Interviewer: The target is the DUF2807 domain-containing protein from Chloroflexota bacterium.
Target sequence: MAGSLLHVLMLGGLLASSTAWGAPTALEPVVGSGNTISEERSVGAFTELHLATIGTVVLAQGPSPALVAEGEDNILPHLRTRVSDNRLTIDFEPGTYHLTRPLTLYVTVPEVTLLHLSGSGRLEAAELAAGSLEVGLSGSGAATIGRLSASALAVQISGSGAATLAGQTDRQEVTLTGSGQYRAGDLKSQRASVAVRGSGAARVWATDALDVTIIGSGAVEYGGGPNITRSITGSGRLVRVAGD
Starting nanobody: DVQLVESGGGLVQPGGSLRLSCAASGRYSSNGPRGWFRQAPGKEREFVVAIRFSGRTFDAVSLEGRFTISRDNAKNTVYLQINSLRPEDTAVYYCASMTDMFNDDFEDEEEYDYWGQGTLVTVSS

Predicted complex (target, then binder):
Amino acid sequence: MAGSLLHVLMLGGLLASSTAWGAPTALEPVVGSGNTISEERSVGAFTELHLATIGTVVLAQGPSPALVAEGEDNILPHLRTRVSDNRLTIDFEPGTYHLTRPLTLYVTVPEVTLLHLSGSGRLEAAELAAGSLEVGLSGSGAATIGRLSASALAVQISGSGAATLAGQTDRQEVTLTGSGQYRAGDLKSQRASVAVRGSGAARVWATDALDVTIIGSGAVEYGGGPNITRSITGSGRLVRVAGD
Amino acid sequence: DVQLVESGGGLVQPGGSLRLSCAASGRYSSNGPRGWFRQAPGKEREFVVAIRFSGRTFDAVSLEGRFTISRDNAKNTVYLQINSLRPEDTAVYYCASMTDMFNDDFEDEEEYDYWGQGTLVTVSS
């Protein structure tokens, strides 16, 4: 009666399959409708932004915080945009989501002190002014700031993502661990400190001082005429590039 | 590697104030969170306060705001201002730093990658 037992066990297995287990809805994906809508969301005050998912944040500075989410009408209800402890976090409710149209969040805030991308999403800002600014990529995403004006900038890229920053800052401190890219050849700084561990690459511009540490096979390119201090372990390279 | 050097400890009277300093040096980045811990005689080490590169601070709730941290990024130095000192504040105060700039587990000493040697604060009874 092995065939009958297998038949009963297959039916019993279907009955015992995750139907009562607390995650059956998490196994079914939400597939985007294809119908894009715009939705205003009320957000409290914050200076820190964490994009923990896919999609694009378009960030601008203005007099009060605002957020408009643009996405598929059956995807947006699962998108969370919460402010807690001075930080706007953008993520999804637990589940599997298959987007068929772009997800874009238009965010306005008076002051920015921290930008963190931990997923594969993108952040774009045409212009930002800050005192001290932290920028971090810990996933495969991308950040672009077209015209930064800052006193102090800290950048950490620990995955395979890329940051492209232009403008000016008094000083910058940059750490790459992994294979990511820091593209700041158009970001004028007085002082720069760059550490590359792994195979990533950085391009920076410094007028007064540049401190470089490379461990592994990565590369640092620099412009300007800074005083250089360097420590290179492995097959990495430090190269001066032409520039103004 | 980051090296942390505390200074400013000493003997103080109850109700007094003291300012501790923690200078960071080394070839690797020092832009992660910096924290202060303390260990009283016969007690386990406990979290006091931490600060991000941006200047945002995180306090242990039990310390009632008597501990103020600040950060000078140009000097790679953090300061701890201790006001209204009490005999129970007698401890060795340790500076610590995290490598991961976005680590939010400030109270967990195991999340800190580098530690100073400590500086002793004694509040007379």
All structures and outcomes here are computed, not measured, so any predicted effect on binding could be wrong.

Interviewer: Counting residues straight along each chain, the first mutant pairs R27->Q in CDR1 with S54->K in CDR2. True or false: it boosts the binder's affinity for the target?

Designer: False; predicted affinity goes down, by a wide margin. In the template, R27 forms a salt bridge with the target's D211 and its backbone hydrogen-bonds to T213, while S54 hydrogen-bonds to E134. The mutant has no placement reliable enough to show new contacts. Neutral glutamine cannot keep the salt bridge, which may contribute, but the changes come together. The template stays as it is.

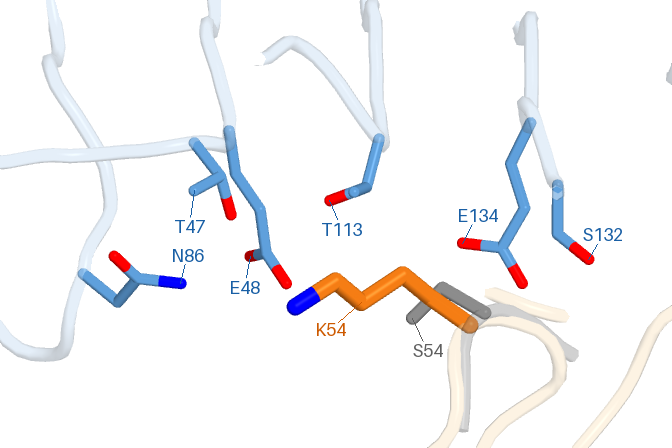
S54->K, with the old side chain in gray, the new one in orange and target residues including T113, S132 and E134 in blue. Each close-up shows one of several predicted models, with close polar atoms joined by dashes; the text goes by what most predictions agree on, which may be fewer bonds.

Interviewer: Next, S30->W in CDR1 and D104->E in CDR3. With respect to the target, does this mutant bind more tightly than the template?

Designer: Yes, it is predicted to bind more tightly. S30 makes only slight contact with the target's E173; W30 forms a backbone hydrogen bond to it. At 104, the salt bridge with R87 survives the swap, presumably because glutamate keeps aspartate's negative charge. The gain belongs to the pair, and both changes enter the template.

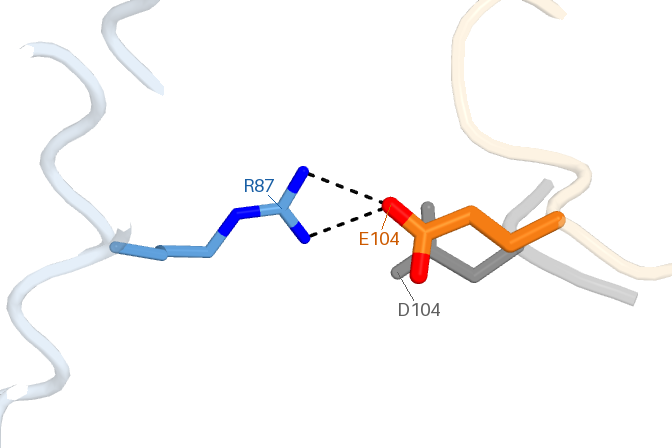
D104->E beside the target's R87.

Interviewer: Onto that template go two neighbors in CDR3, M101->N and F102->H. Is weaker binding predicted?

Designer: Yes, much weaker binding is predicted. M101 lies against the target's E134, A154, V155 and Q156, with a backbone hydrogen bond to Q156. F102 covers L114, H116 and G136. Nothing dependable can be read from the mutant's modelled contacts. A likely factor is that both replacements are more polar than the greasy side chains they displace. Neither is kept.

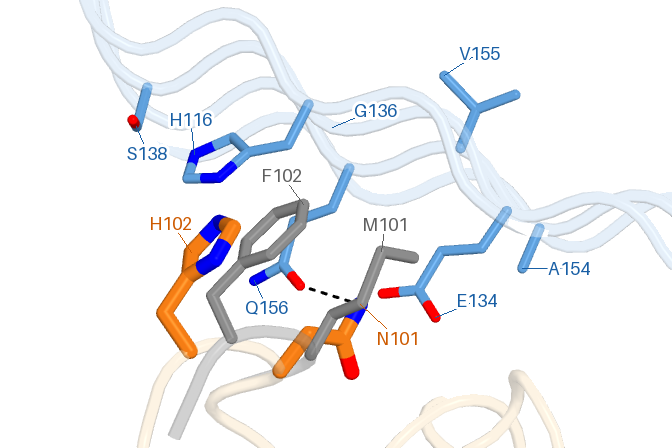
M101->N and F102->H, with target residues including H116, E134, G136 and Q156.

Interviewer: Now CDR2, with S54->G and R56->L. Your verdict: a help, a hindrance, or neither?

Designer: A hindrance, and a large one by prediction. Here the new contacts can be read. R56 has salt bridges with the target's E48 and D85, plus a side-chain hydrogen bond to D85's backbone; L56 merely rests on N86. Position 54 touches T113, S132 and E134 only lightly either way. R52 picks up a salt bridge with E48, yet S29 and N31 lose hydrogen bonds. The lost charge at 56 probably matters, since leucine cannot pair with acids. The template is unchanged.

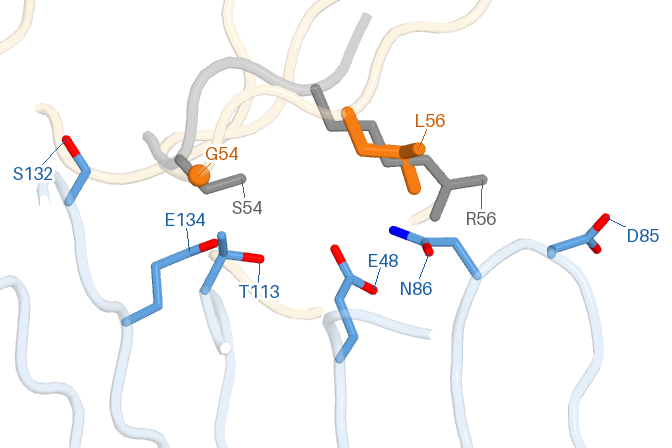
R56->L and S54->G, with target residues including E48, D85, N86 and E134.

Interviewer: Any binding benefit from N31->F in CDR1 with M101->L in CDR3?

Designer: None; the pair is a predicted liability, and a heavy one. N31 touches A154 and hydrogen-bonds to the target's Q156 and E173. M101 has its contacts around E134 to Q156. The mutant's pose is too uncertain to show what replaces them. Phenylalanine's side chain cannot hydrogen-bond as asparagine's does, a possible reason, though leucine may share the blame. Both are dropped.

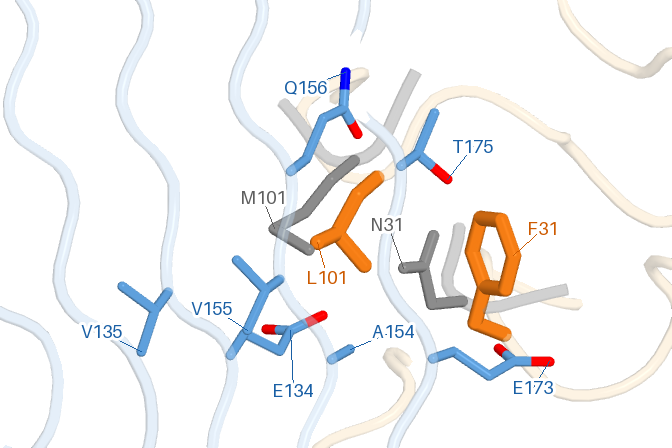
N31->F and M101->L, with target residues including A154, V155, Q156 and E173.

Interviewer: Back in CDR2, F53->L and R56->W. True or false: affinity for the target rises?

Designer: False; affinity is predicted to fall steeply. F53 sits on the target's E134, A152, L153 and A154, and R56 has its salt bridges with E48 and D85. No trustworthy contacts emerge for either new residue. Tryptophan is large but uncharged, so the loss of pairing with the two acids is a plausible cause. The template keeps F53 and R56.

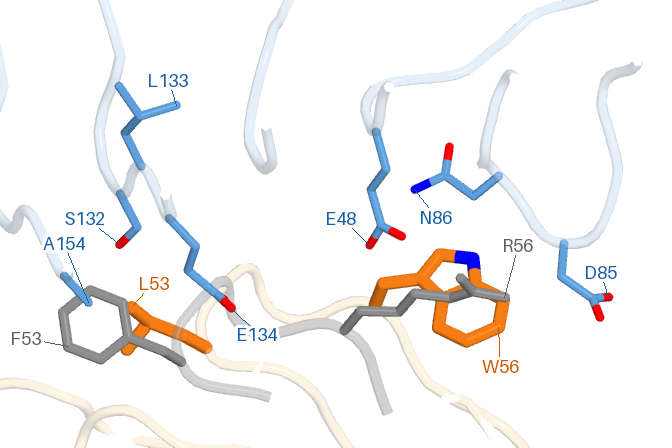
F53->L and R56->W, with target residues including E48, D85, E134 and A154.

Interviewer: Does N31->Y in CDR1, joined by F53->I in CDR2, bind more tightly than the template?

Designer: No; binding is predicted to be far weaker. The template has N31's hydrogen bonds to the target's Q156 and E173, and F53's broad contact from E134 to A154. The modelled mutant is too unsure to compare. Isoleucine stays greasy but lacks an aromatic ring, which may be part of the problem; tyrosine's share is unknown. Neither goes forward.

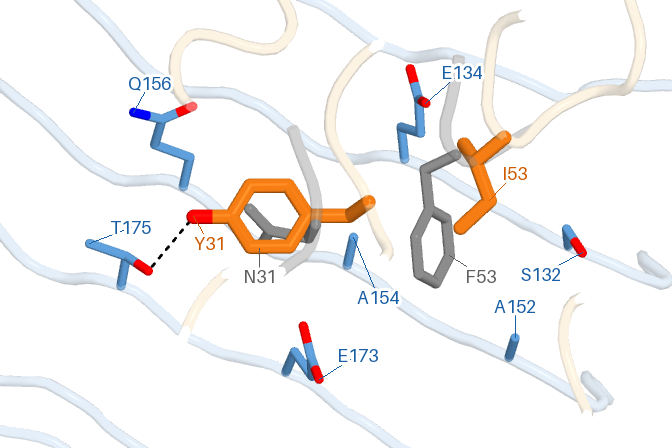
N31->Y and F53->I, with target residues including E134, A154, Q156 and E173.

Interviewer: Then W30->S, which restores the starting residue in CDR1, plus M101->A in CDR3. Is this mutant predicted to bind less well?

Designer: Yes, considerably weaker binding is predicted. W30 contributes a backbone hydrogen bond to the target's E173, and M101 contacts E134, A154, V155 and Q156. What S30 and A101 do instead cannot be settled. Alanine is much smaller than methionine and would probably cover less of that surface. W30 and M101 remain.

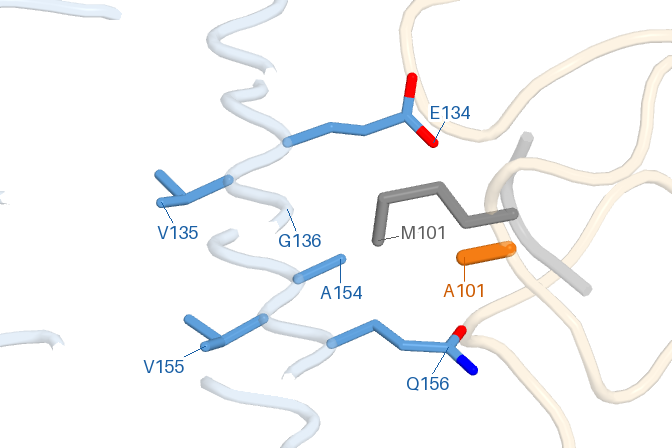
M101->A, with target residues including E134, A154, V155 and Q156.

Interviewer: What of G26->S in CDR1 and E104->I in CDR3: a help, a hindrance, or neither?

Designer: A hindrance, predicted to be severe. G26 has no steady contact with the target, whereas E104 holds the salt bridge with R87. The mutant gives no firm view of either position. Isoleucine has no charge to offer R87, so that lost pairing is the likelier reason, though G26->S is not cleared. The template carries on unaltered.

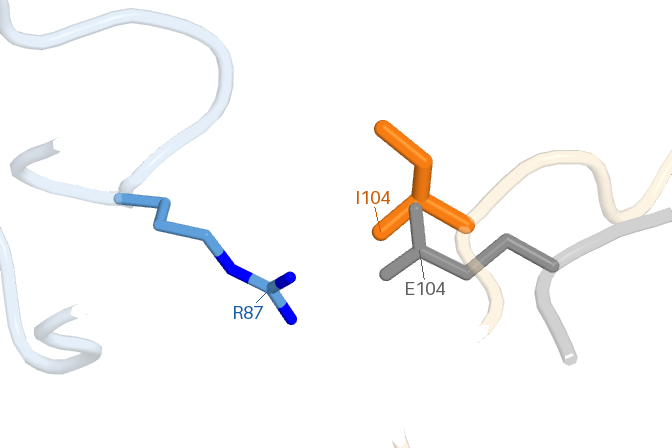
E104->I beside the target's R87.

Interviewer: Any binding benefit from R27->E in CDR1 and M101->F in CDR3?

Designer: None; binding is expected to suffer badly. In the current template R27's side chain hydrogen-bonds to the backbone of the target's R230, and M101 keeps its usual contacts. The new arrangement is unresolved. Glutamate reverses the charge at 27, which looks unhelpful near D211, R27's salt-bridge partner in the starting design. The phenylalanine could also be at fault. Both are rejected.

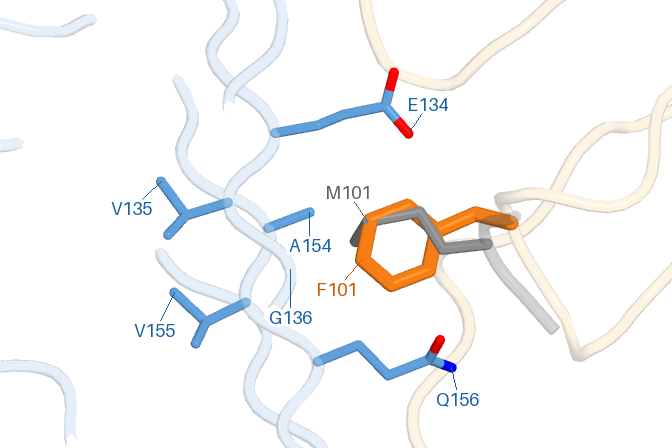
M101->F, with target residues including E134, A154, V155 and Q156.

Interviewer: True or false: S54->R in CDR2 with F102->M in CDR3 boosts affinity?

Designer: False; a large drop in affinity is predicted. S54 makes only light contact with the target's T113, S132 and E134 here, while F102 covers L114, H116 and G136. No convincing pose shows the replacements at work. Methionine is greasy but not aromatic, so the missing ring may count; arginine's bulk at 54 may too. The template retains S54 and F102.

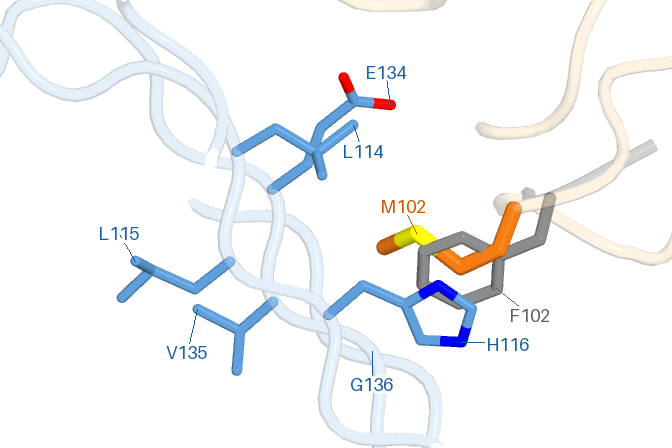
F102->M, with target residues including L114, H116, V135 and G136.

Interviewer: Two more in CDR3, T99->L and M101->Y. Does the mutant bind more tightly than the template?

Designer: No; much weaker binding is predicted. T99 and M101 each have a backbone hydrogen bond to the target's Q156, and M101 also lies along E134, A154 and V155. The mutant's contacts are not defined well enough to say which survive. Both new side chains are bulkier, so crowding is one possibility. Neither is adopted.

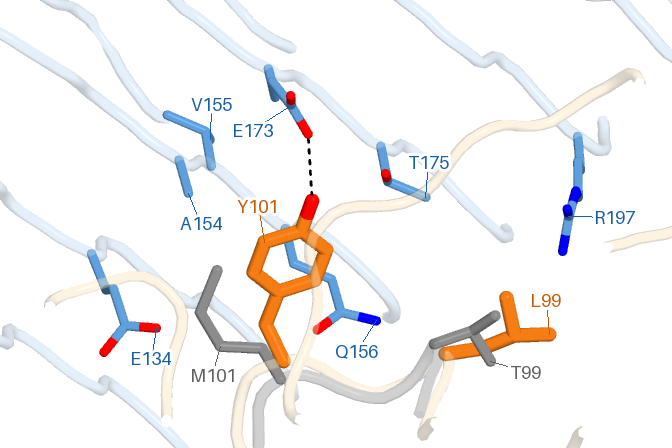
M101->Y and T99->L, with target residues including E134, A154, V155 and Q156.

Interviewer: R52->H in CDR2 and M101->P in CDR3: would one anticipate poorer binding?

Designer: Yes, the prediction is for far poorer binding. R52 forms a salt bridge with the target's E134, despite sitting near the like-charged R87; M101 has its contacts with E134 through Q156. The model offers no usable picture of H52 or P101. Histidine is a less dependable positive charge than arginine, which could weaken the link to E134. Both originals stay.

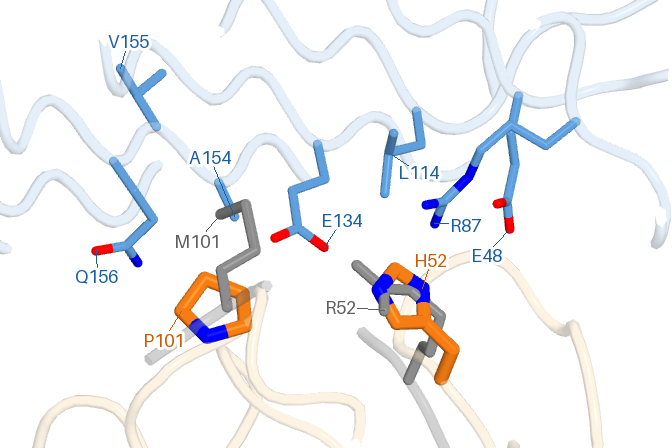
M101->P and R52->H, with target residues including R87, E134, V155 and Q156.

Interviewer: Your verdict on R27->S in CDR1 with F53->D in CDR2: a help, a hindrance, or neither?

Designer: A hindrance, again a large one by prediction. The template has R27 hydrogen-bonding to R230's backbone, and F53 resting on the target's E134, A152, L153 and A154. Any new contacts are too doubtful to name. Aspartate would put a negative charge near E134, a probable source of repulsion. Neither change is taken up.

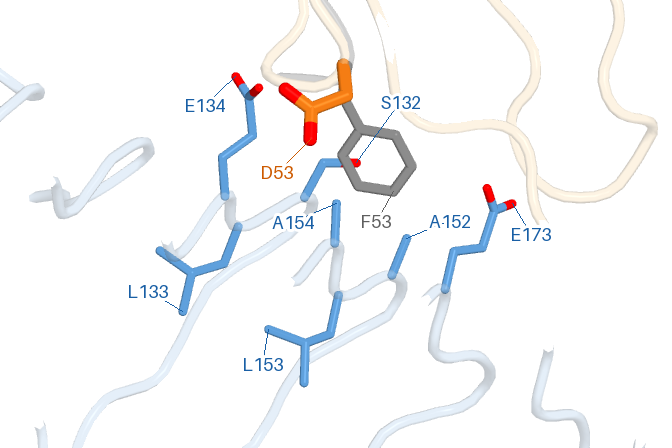
F53->D laid onto the earlier design's pose, with target residues including E134, A152, L153 and A154.

Interviewer: Any binding benefit from N31->G in CDR1 and T99->V in CDR3?

Designer: Yes, a predicted benefit. It comes despite losses: N31's hydrogen bonds to the target's Q156 and E173 go, as does T99's backbone bond to Q156, leaving G31 and V99 with slight contact. Elsewhere, Y28 gains a backbone hydrogen bond to S193, and D100 gains one to Q156. Those gains may compensate, but the contacts don't fully explain the result. G31 and V99 join the template together.

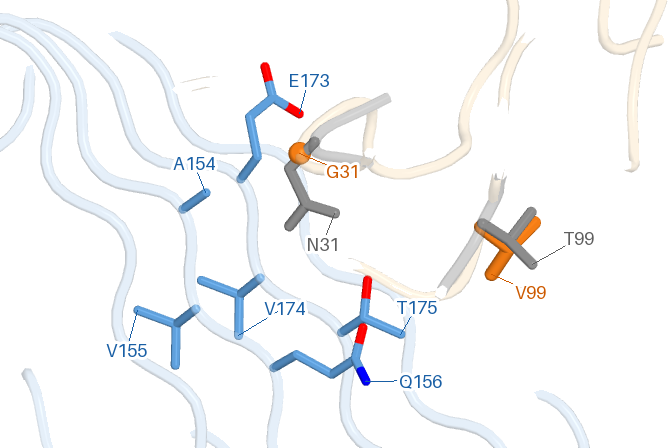
N31->G and T99->V, with target residues including A154, Q156, E173 and V174.

Interviewer: With those in place, Y28->T and S29->F, both in CDR1. True or false: affinity for the target goes up?

Designer: True; affinity is predicted to go up. T28 gives up Y28's backbone hydrogen bond to S193 and only grazes E173. S29 loses its hydrogen bonds to T175 and V174's backbone, but F29 spreads over the target's V155, E173, V174 and T175. R27 also gains a hydrogen bond to V212's backbone. The large aromatic side chain probably suits the valines, though the two changes are not tested separately. Both are carried forward.

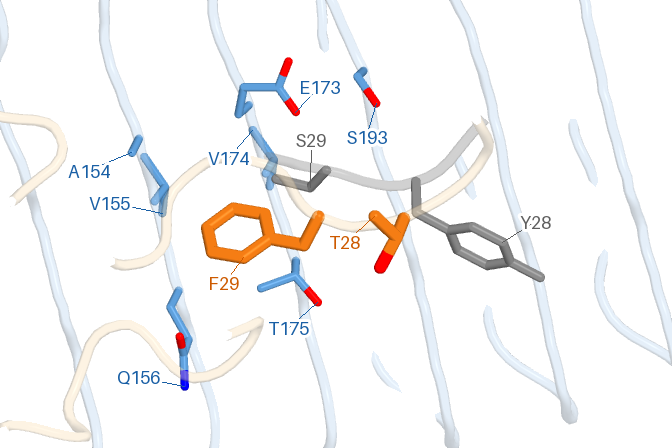
S29->F and Y28->T, with target residues including V155, E173, V174 and T175.

Interviewer: Does F29->L in CDR1, with S54->K in CDR2, bind more tightly than this template?

Designer: No; binding is predicted to be much weaker. F29 has the contacts just described, and S54 now lies against the target's T113 and E134, hydrogen-bonding to E134. The mutant's own contacts can't be trusted. Leucine is smaller and not aromatic, so it may cover the valines less well, but lysine at 54 could be equally responsible. The template stands.

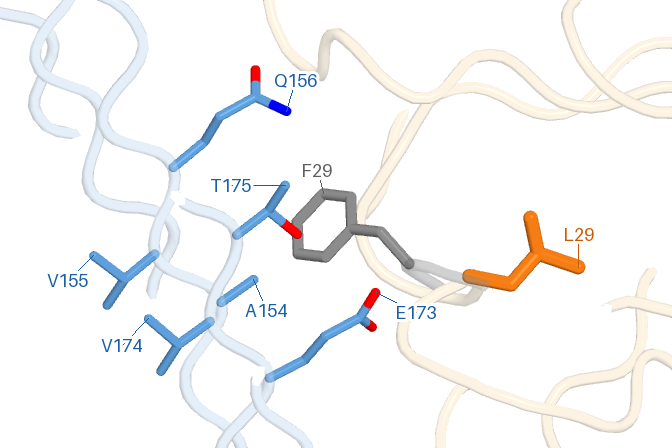
F29->L, with target residues including V155, E173, V174 and T175.

Interviewer: That is the last mutant. Which design comes out on top?

Designer: The template carrying T28, F29, W30, G31, V99 and E104, which is predicted to be far better than the start.
Final nanobody: DVQLVESGGGLVQPGGSLRLSCAASGRTFWGGPRGWFRQAPGKEREFVVAIRFSGRTFDAVSLEGRFTISRDNAKNTVYLQINSLRPEDTAVYYCASMVDMFNEDFEDEEEYDYWGQGTLVTVSS

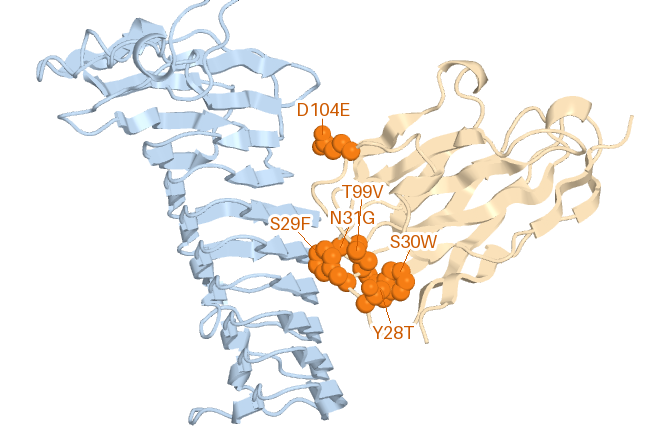
The whole final complex, with the target in pale blue, the binder in pale orange and the side chains that differ from the start as orange spheres.

Interviewer: So what does this target want from a binder?

Designer: The predictions favor charges placed to match the target's. Arginine at 56 answers E48 and D85, arginine at 52 answers E134, arginine at 27 answers D211, and an acid at 104 answers R87. Every mutant that removes one of those charges is predicted to do far worse.

They also favor greasy contact: phenylalanine at 53 over E134 to A154, methionine at 101 near V155 and Q156, phenylalanine at 102 around H116 and G136, and phenylalanine at 29 by V155 and V174. No substitute tried at 101 succeeds, whether small, polar, aromatic or merely greasy.

Serine at 54 is best left alone, since glycine, lysine and arginine all appear in losing mutants. Position 31 accepts glycine, but not phenylalanine or tyrosine in the pairs tried; 99 accepts valine, while leucine appears only in a losing pair.

What to avoid, then, is neutralizing the charged positions, putting an acid at 27 or 53, or trimming the greasy contacts. The caution is that every mutant combines two changes, so these lessons rest on patterns across pairs, not on any change tested alone.